Side-chain swaps in a minibinder against a bacterial HTH cro/C1-type domain-containing protein

Target sequence: MSKLLKQAAEHWRYVAPLLTPPQTEADYDALVEALDELLDEIGGTEQHPLAALASQVGDLIAAYDAEHYPIPDAPGHEVLRYLMNEHGLNQSDLPEIGAQSVVSEILNGKRQLNVRHIRALAERFKVPADVFL

Starting binder sequence: SERERKRERFKKIRPIRGGLLKLFKPRLKIAKAMGEDLEEVIEKTAKELIEYVMKKDNVKEEEIKVEVFLFRKKMRNFV

Modelled complex:
């Protein structure tokens, strides 16, 4: 066993709680509390000795969130909603895809965007059509 | 207790964390498709998020530093 591995094994019990994937919500909450304390200690110091530990704890929290609270990629109707908000548009302001009721159904996921809609929206908002897929 | 108060604060703002990621995923999808500088988009978005949450929830930046740190990390993971 290398000197590095032997030293790590001797001290593992002290750090394992911060380097082990959480199994329960209580484990997760403890990691969040630990990250809060680490960020207090680090402050704004990018080269702080504990910065790598904070990053590792953050990775464990993020992995837990991705598994237990997944957020799917943005569907086309959420991209449309975002663009409408950015441009100050109401549901009646998109005649190229339909009346207000049609736009409402699309935004609520009750009606799908089709190729004709996507082409018109891409041209209007000047974005690649792929953002709506 | 101090631990209990901090835990209650984290529960209060945890839903903001999830909802805000969902709100900004469309912006990242567009930025990637347009060939924008994703690090610049993430930082600008994080600044807007901080200002929004501080105003909406009447909290100081130090009270949401964990959420901001995780937001940046998670946004980078989507790209």
């Amino acid at each position: 066993m290398s000197k590095l591995l032997k030293q790590a094994a001797e001290h593992w019990r002290y750090v394992a709680p911060l380097l082990t994937p959480p199994q329960t919500e209580a484990d997760y909450d403890a990691l969040v509390e630990a990250l809060d304390e680490l960020l207090d200690e680090i402050g704004g110091t990018e080269q702080h000795p504990l910065a790598a530990l904070a990053s590792q704890v953050g990775d464990l929290i993020a992995a837990y969130d991705a598994e237990h609270y997944p957020i799917p990629d943005a569907p086309g109707h959420e991209v449309l909603r975002y663009l409408m908000n950015e441009h100050g548009l109401n549901q009646s302001d998109l005649p190229e895809i339909g009346a207000q009721s049609v736009v409402s159904e699309i935004l609520n996921g009750k009606r799908q965007l089709n190729v004709r809609h996507i082409r018109a929206l891409a041209e209007r908002f000047k974005v690649p059509a792929d953002v709506f897929l | 207790s101090e631990r209990e108060r901090k835990r209650e604060r984290f529960k209060k703002i945890r839903p903001i964390r999830g909802g805000l990621l969902k709100l900004f995923k469309p912006r990242l999808k567009i930025a990637k498709a347009m060939g924008e500088d994703l690090e610049e988009v993430i930082e600008k978005t994080a600044k807007e998020l901080i200002e929004y949450v501080m105003k909406k929830d009447n909290v100081k930046e130090e009270e949401i530093k964990v959420e901001v740190f995780l937001f940046r990390k998670k946004m980078r993971n989507f790209v």

The site on this HTH cro/C1-type protein mixes acidic and nonpolar surfaces. Binder helix 1 runs from target E25, D29 and E33, past the target loop around I71, to a hydrophobic patch formed by target V79, Y82, L83 and V131. Binder helix 3 covers target L35, L39 and I61, with lysines reaching target D36, D40, D59 and D65.

All structures and binding outcomes here are computed rather than measured. Each design is compared with the template, the best binder so far, which is initially the starting sequence. Swaps always refer to the binder.

1. Were the binder to carry K73R, how would it fare relative to the template? Prediction: likely on par. In helix 3, arginine keeps lysine's salt bridge to target D59 and hydrogen bonds to target S55. Either long, positive side chain seems to serve, and the template keeps K73.

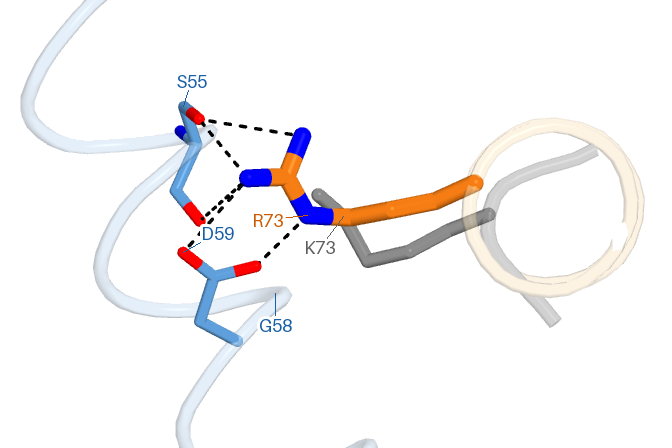
K73R beside target S55, G58 and D59, with the old side chain gray, the new one orange and target residues blue. Dashes in these pictures mark polar contacts in a single prediction; a bond that most other predictions lack is treated as absent in the text.

2. Would the K22F+K74H design bind better or worse than the template? Prediction: better. In helix 1, K22 touches only target I71, whereas phenylalanine also reaches target E78. In helix 3, histidine stays against target A62 and D65, replacing the salt bridge to D65 with a hydrogen bond. Broader packing by the phenyl ring may explain the gain, but neither swap is tested alone. Both enter the template.

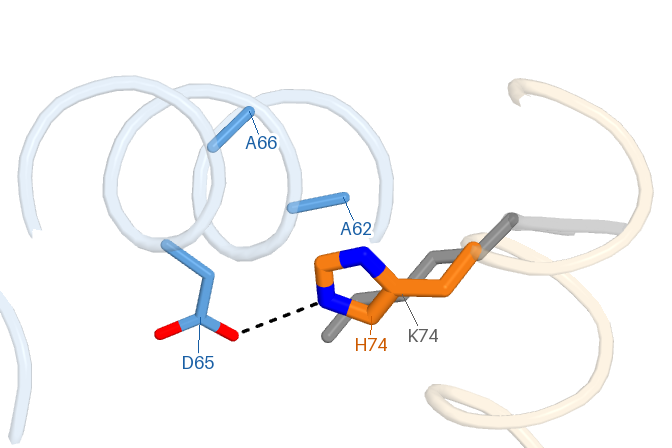
K74H with target A62, D65 and A66.

3. What does F22Y+K73Q do to affinity? Prediction: lowers it. Tyrosine keeps the contact with target I71 but loses E78. Glutamine hydrogen-bonds to target D59 but, being neutral, gives up the salt bridge. Either loss could matter, and neither swap is kept.

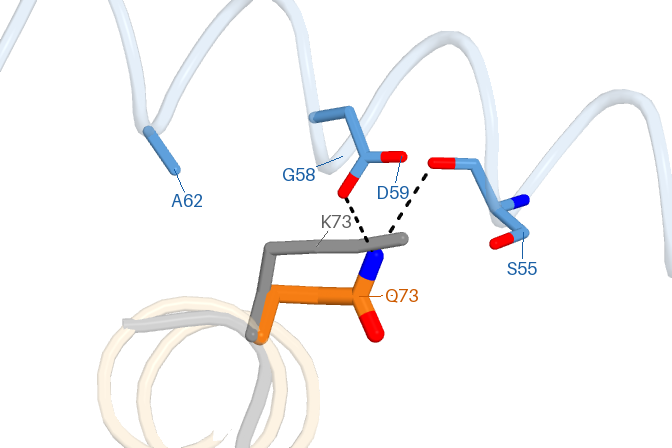
K73Q near target S55, G58, D59 and A62.

4. Does the binder bind better with K65Y+V66K+K73Y? Prediction: no, far worse. The two tyrosines in helix 3 forfeit the lysines' salt bridges to target D40 and D59. Binder K66 pairs with target D36 and D40 but lacks valine's contact with target L35. The binder also shifts, and helix 1 loses salt bridges to target E33 and D36, so the disruption spreads beyond the swaps. The template stands.

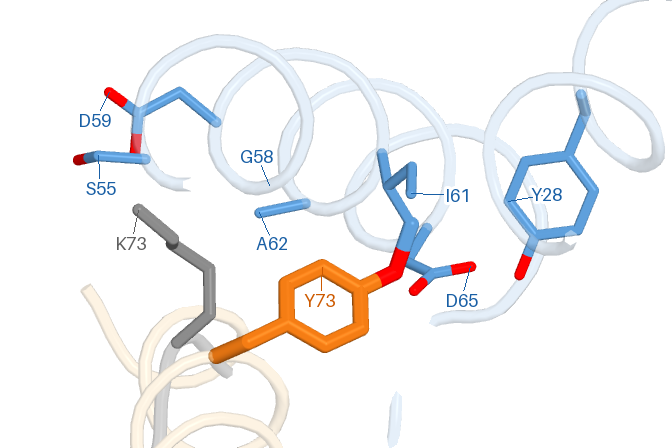
K73Y among target S55, G58, D59, I61 and A62.

5. Does F10R hurt or help binding? Prediction: helps. This helix 1 position trades nonpolar contact with target V32 for packing and a salt bridge with target D36, while binder R3 gains contact with target E33. A positive charge plausibly suits this acidic stretch. F10R joins the template.

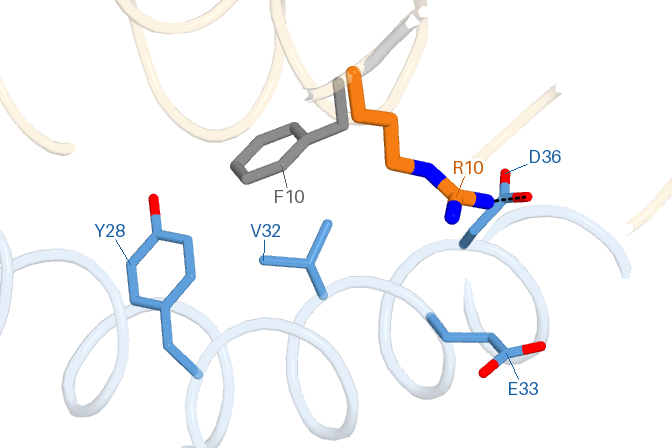
F10R with target Y28, V32, E33 and D36.

6. Up, down, or flat: binding after R10F+P26I+H74Q? Prediction: up. The restored phenylalanine gives up the salt bridge to target D36 and lies against target Y28 and V32. Glutamine keeps the hydrogen bond to target D65. Isoleucine meets the same target residues as proline: A74, E78, V79 and Y82. Proline lacks the backbone NH that helical hydrogen bonding uses, so replacing it may steady helix 1, though no single swap can take the credit. All three carry forward.

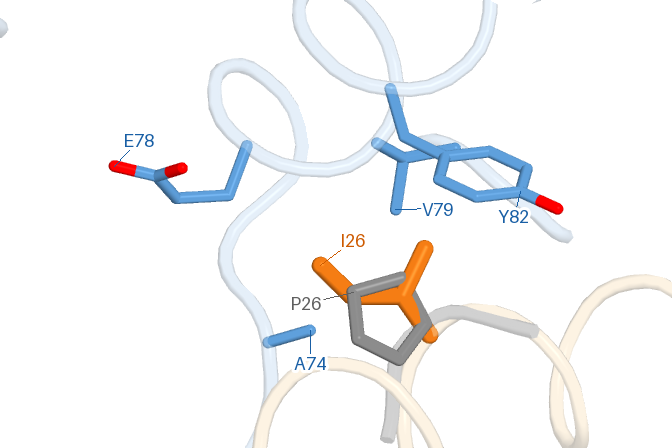
P26I with target A74, E78, V79 and Y82.

7. How would a binder carrying K6R+K65R fare against the template? Prediction: likely on par. Binder R6, in helix 1, preserves the salt bridge to target D36. Binder R65, in helix 3, keeps the one to target D40 and adds another to D36. The added contacts bring no evident benefit, so both lysines stay.

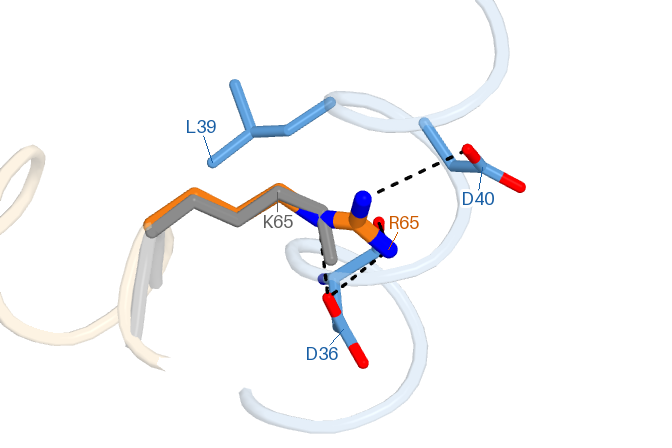
K65R beside target D36, L39 and D40.

8. Would the F10Y design bind better or worse than the template? Prediction: neither; about the same. The ring still rests on target Y28 and V32, and tyrosine adds a hydrogen bond to Y28. That bond may only repay the cost of taking the hydroxyl out of water. The template keeps F10.

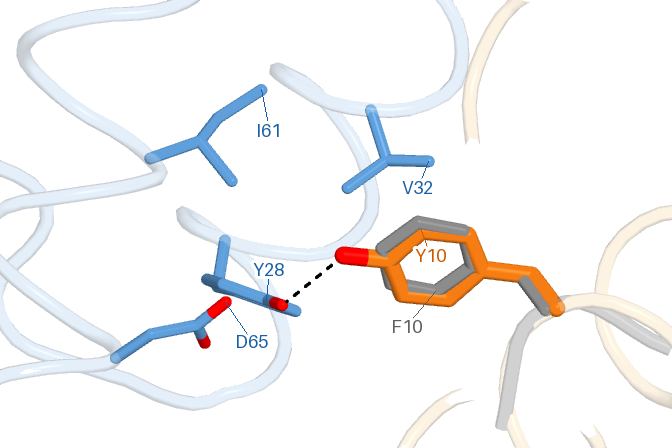
F10Y with target Y28, V32, I61 and D65.

9. What does K25R+K60D+V66R do to affinity? Prediction: lowers it sharply. In helix 1, R25 keeps the salt bridge to target D73 but loses the hydrogen bond to the backbone of target P72. Binder loop position 60 makes no lasting target contact with either side chain. Binder R66 gains a salt bridge to target D36, yet places bulk and charge against nonpolar target V32, L35 and L39, which may be costly. None is kept.

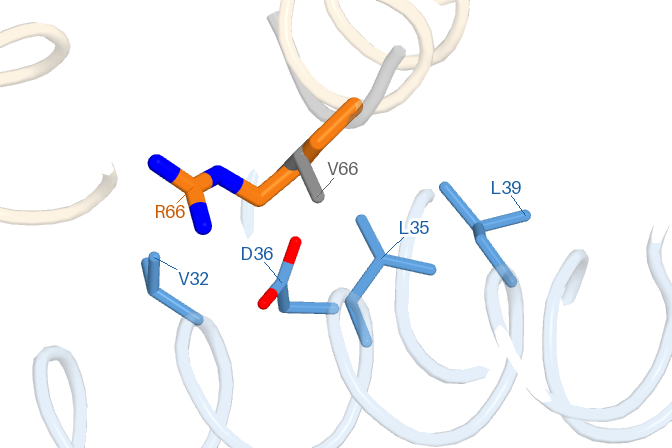
V66R among target V32, L35, D36 and L39.

10. Does the binder bind better with L21F? Prediction: no, worse. Both side chains reach from helix 1 to target I71, and elsewhere binder L70 exchanges contact with target A62 for L35. These contacts do not explain the drop. The template keeps L21.

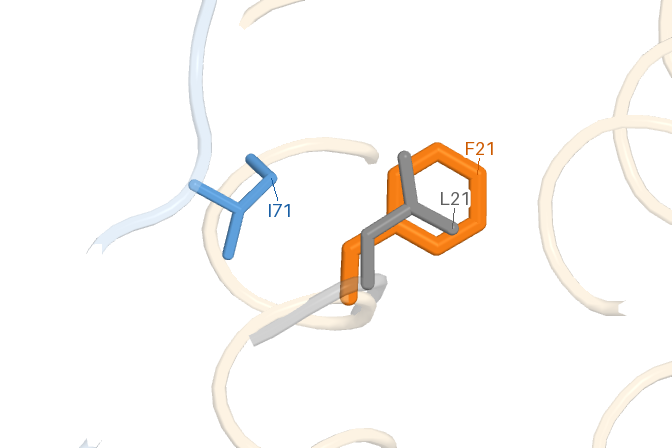
L21F beside target I71.

11. Does R14K+I26Y hurt or help binding? Prediction: hurts, by a wide margin. In helix 1, K14 loses arginine's salt bridge to target E25 and hydrogen bond to target Y69, bonding to target Y28 instead. Binder Y26 still touches target A74 and E78 but no longer V79 or Y82, perhaps because its ring is too large to settle there. Either swap could be responsible, and both are dropped.

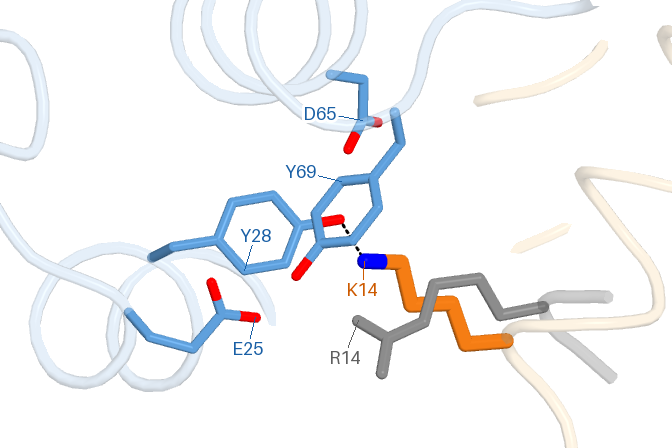
R14K with target E25, Y28, D65 and Y69.

12. Up, down, or flat: binding after V66W? Prediction: down. Tryptophan retains valine's contacts with target L35 and D36 and adds V32. However, binder R3 stops packing against target E33, and binder K11 loses its salt bridge to target D29. A bulky group on helix 3 may disturb how helix 1 sits. The template keeps V66.

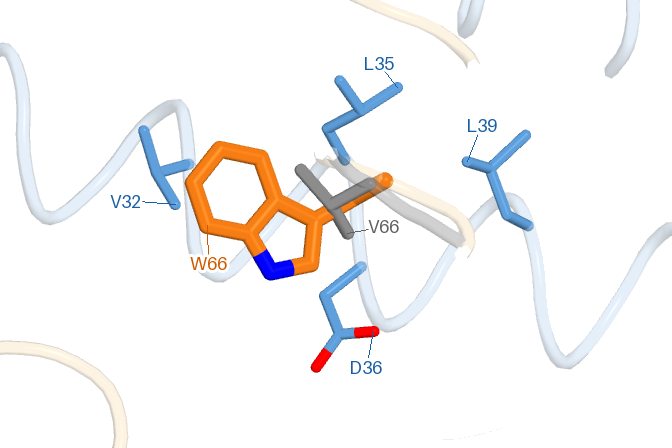
V66W among target V32, L35, D36 and L39.

13. Were the binder to carry K25Y+I30T, how would it compare with the template? Prediction: likely far worse. Binder K25 bonds to the backbone of target I71 and P72 and pairs with target D73, whereas tyrosine finds no stable partner. Further along helix 1, I30 nestles against target V79, Y82, L83 and V131, while the smaller, polar threonine only grazes target L83 and V127. Two anchors appear to give way together, and the template is unchanged.

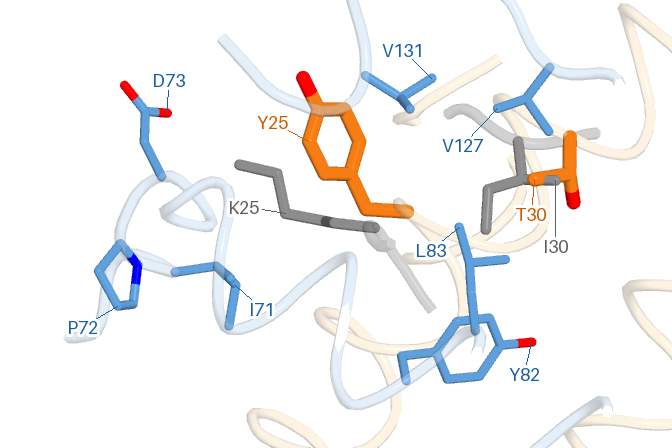
K25Y+I30T with target I71, P72, D73, Y82, L83, V127 and V131.

14. Would the F69M design bind better or worse than the template? Prediction: about the same. From helix 3, methionine still covers target L35 and L39, and touches target S55 in place of A54. Nonpolar bulk seems to matter more here than an aromatic ring. The template keeps F69.

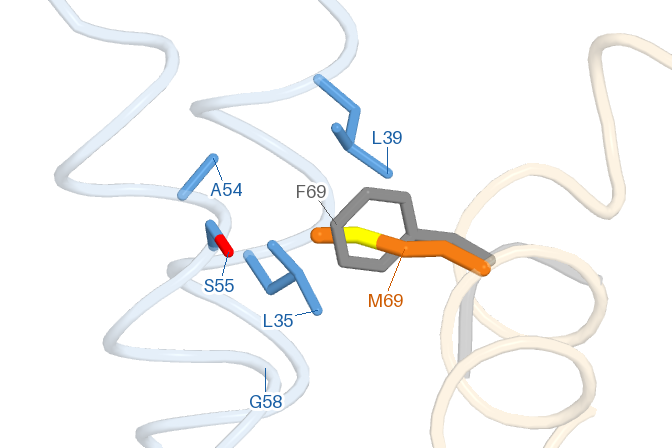
F69M near target L35, L39, A54 and S55.

15. What does F22K+K25R+V53F do to affinity? Prediction: lowers it. Binder F22 spans target I71, P72, A74 and E78, but lysine reaches only I71. Binder R25 lacks lysine's hydrogen bond to target P72 and salt bridge to target D73. Position 53, in binder helix 2, has no persistent target contact before or after. A looser hold on the target loop is a plausible cause, and no swap is kept.

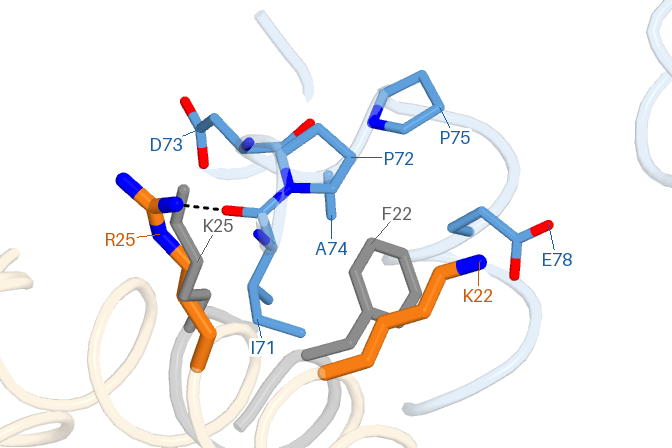
F22K+K25R along target I71 to P75 and E78.

16. Does the binder bind better with F69R+K73R? Prediction: no, worse. Binder R69 keeps contact with target L39 but loses L35 and A54, while binder R73 still pairs with target D59. Since K73R alone makes little difference on an earlier template, the likelier cause is the charge at position 69, facing a nonpolar surface. The template stands.

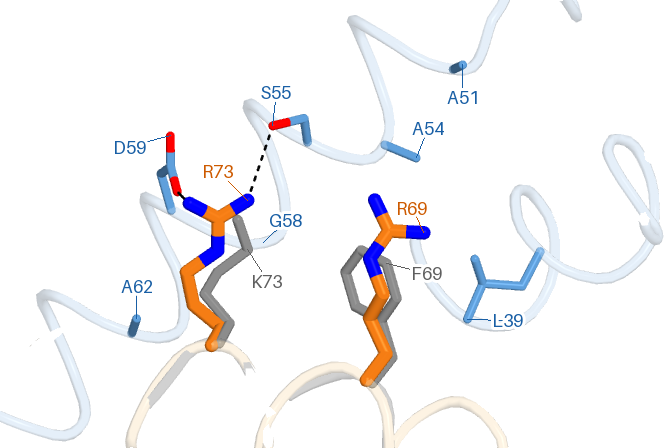
F69R+K73R with target L39, A54, S55, G58 and D59.

17. Does L70I hurt or help binding? Prediction: neither. This helix 3 position stays against target I61 and exchanges target A62 for L35. The two equally sized nonpolar side chains appear interchangeable here, and the template keeps L70.

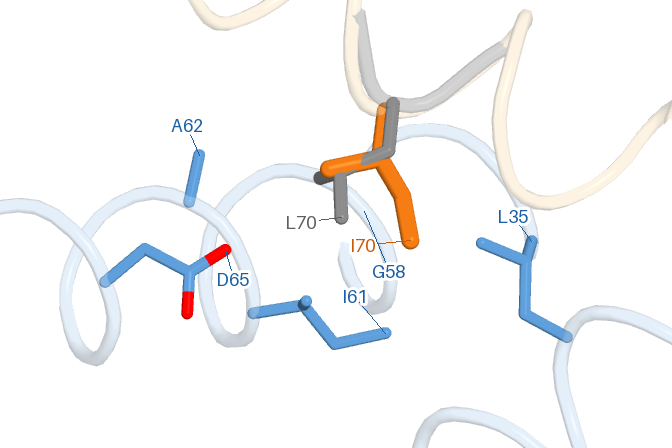
L70I near target L35, G58, I61 and A62.

The best binder overall is design 6, which differs from the start by K22F+P26I+K74Q. It is predicted to bind far better than the start, and its interface is modelled with confidence.

Final binder sequence: SERERKRERFKKIRPIRGGLLFLFKIRLKIAKAMGEDLEEVIEKTAKELIEYVMKKDNVKEEEIKVEVFLFRKQMRNFV

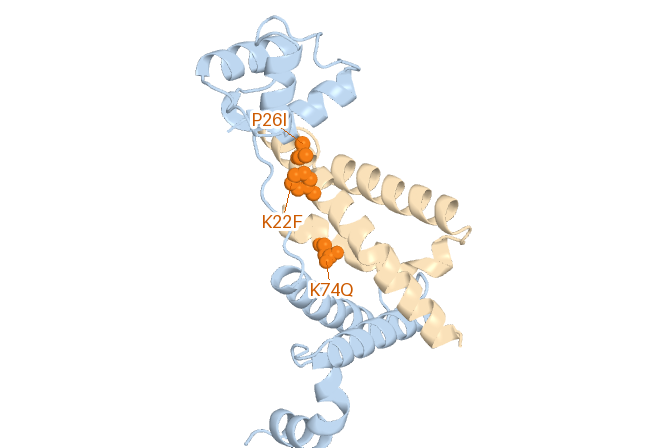
The whole final complex, with the target pale blue, the binder pale orange and the side chains changed by K22F+P26I+K74Q as orange spheres.

Against this target, the predictions favor two nonpolar faces bordered by positive charge. On binder helix 1, they favor leucine at 21 and phenylalanine at 22 over target I71, and isoleucines at 26 and 30 on the patch around target V79 and Y82. Binder K25 holds the target loop, and binder R14 reaches target E25. Apart from position 21, these preferences rest on combined swaps. Binder position 10 accepts phenylalanine, tyrosine or arginine, with arginine ahead of phenylalanine when tested alone.

On binder helix 3, the predictions favor a compact valine at 66, phenylalanine or methionine at 69, and leucine or isoleucine at 70. Lysine or arginine at 65 and 73 pairs with target D40 and D59, while a neutral hydrogen-bonding side chain at 74 appears sufficient for target D65.

The predictions discourage bulky replacements at binder 21 and 66 and, less certainly, charge at 69, threonine at 30, tyrosine at 26, replacing K25 or neutralizing 73. Extra contacts alone do not ensure stronger predicted binding.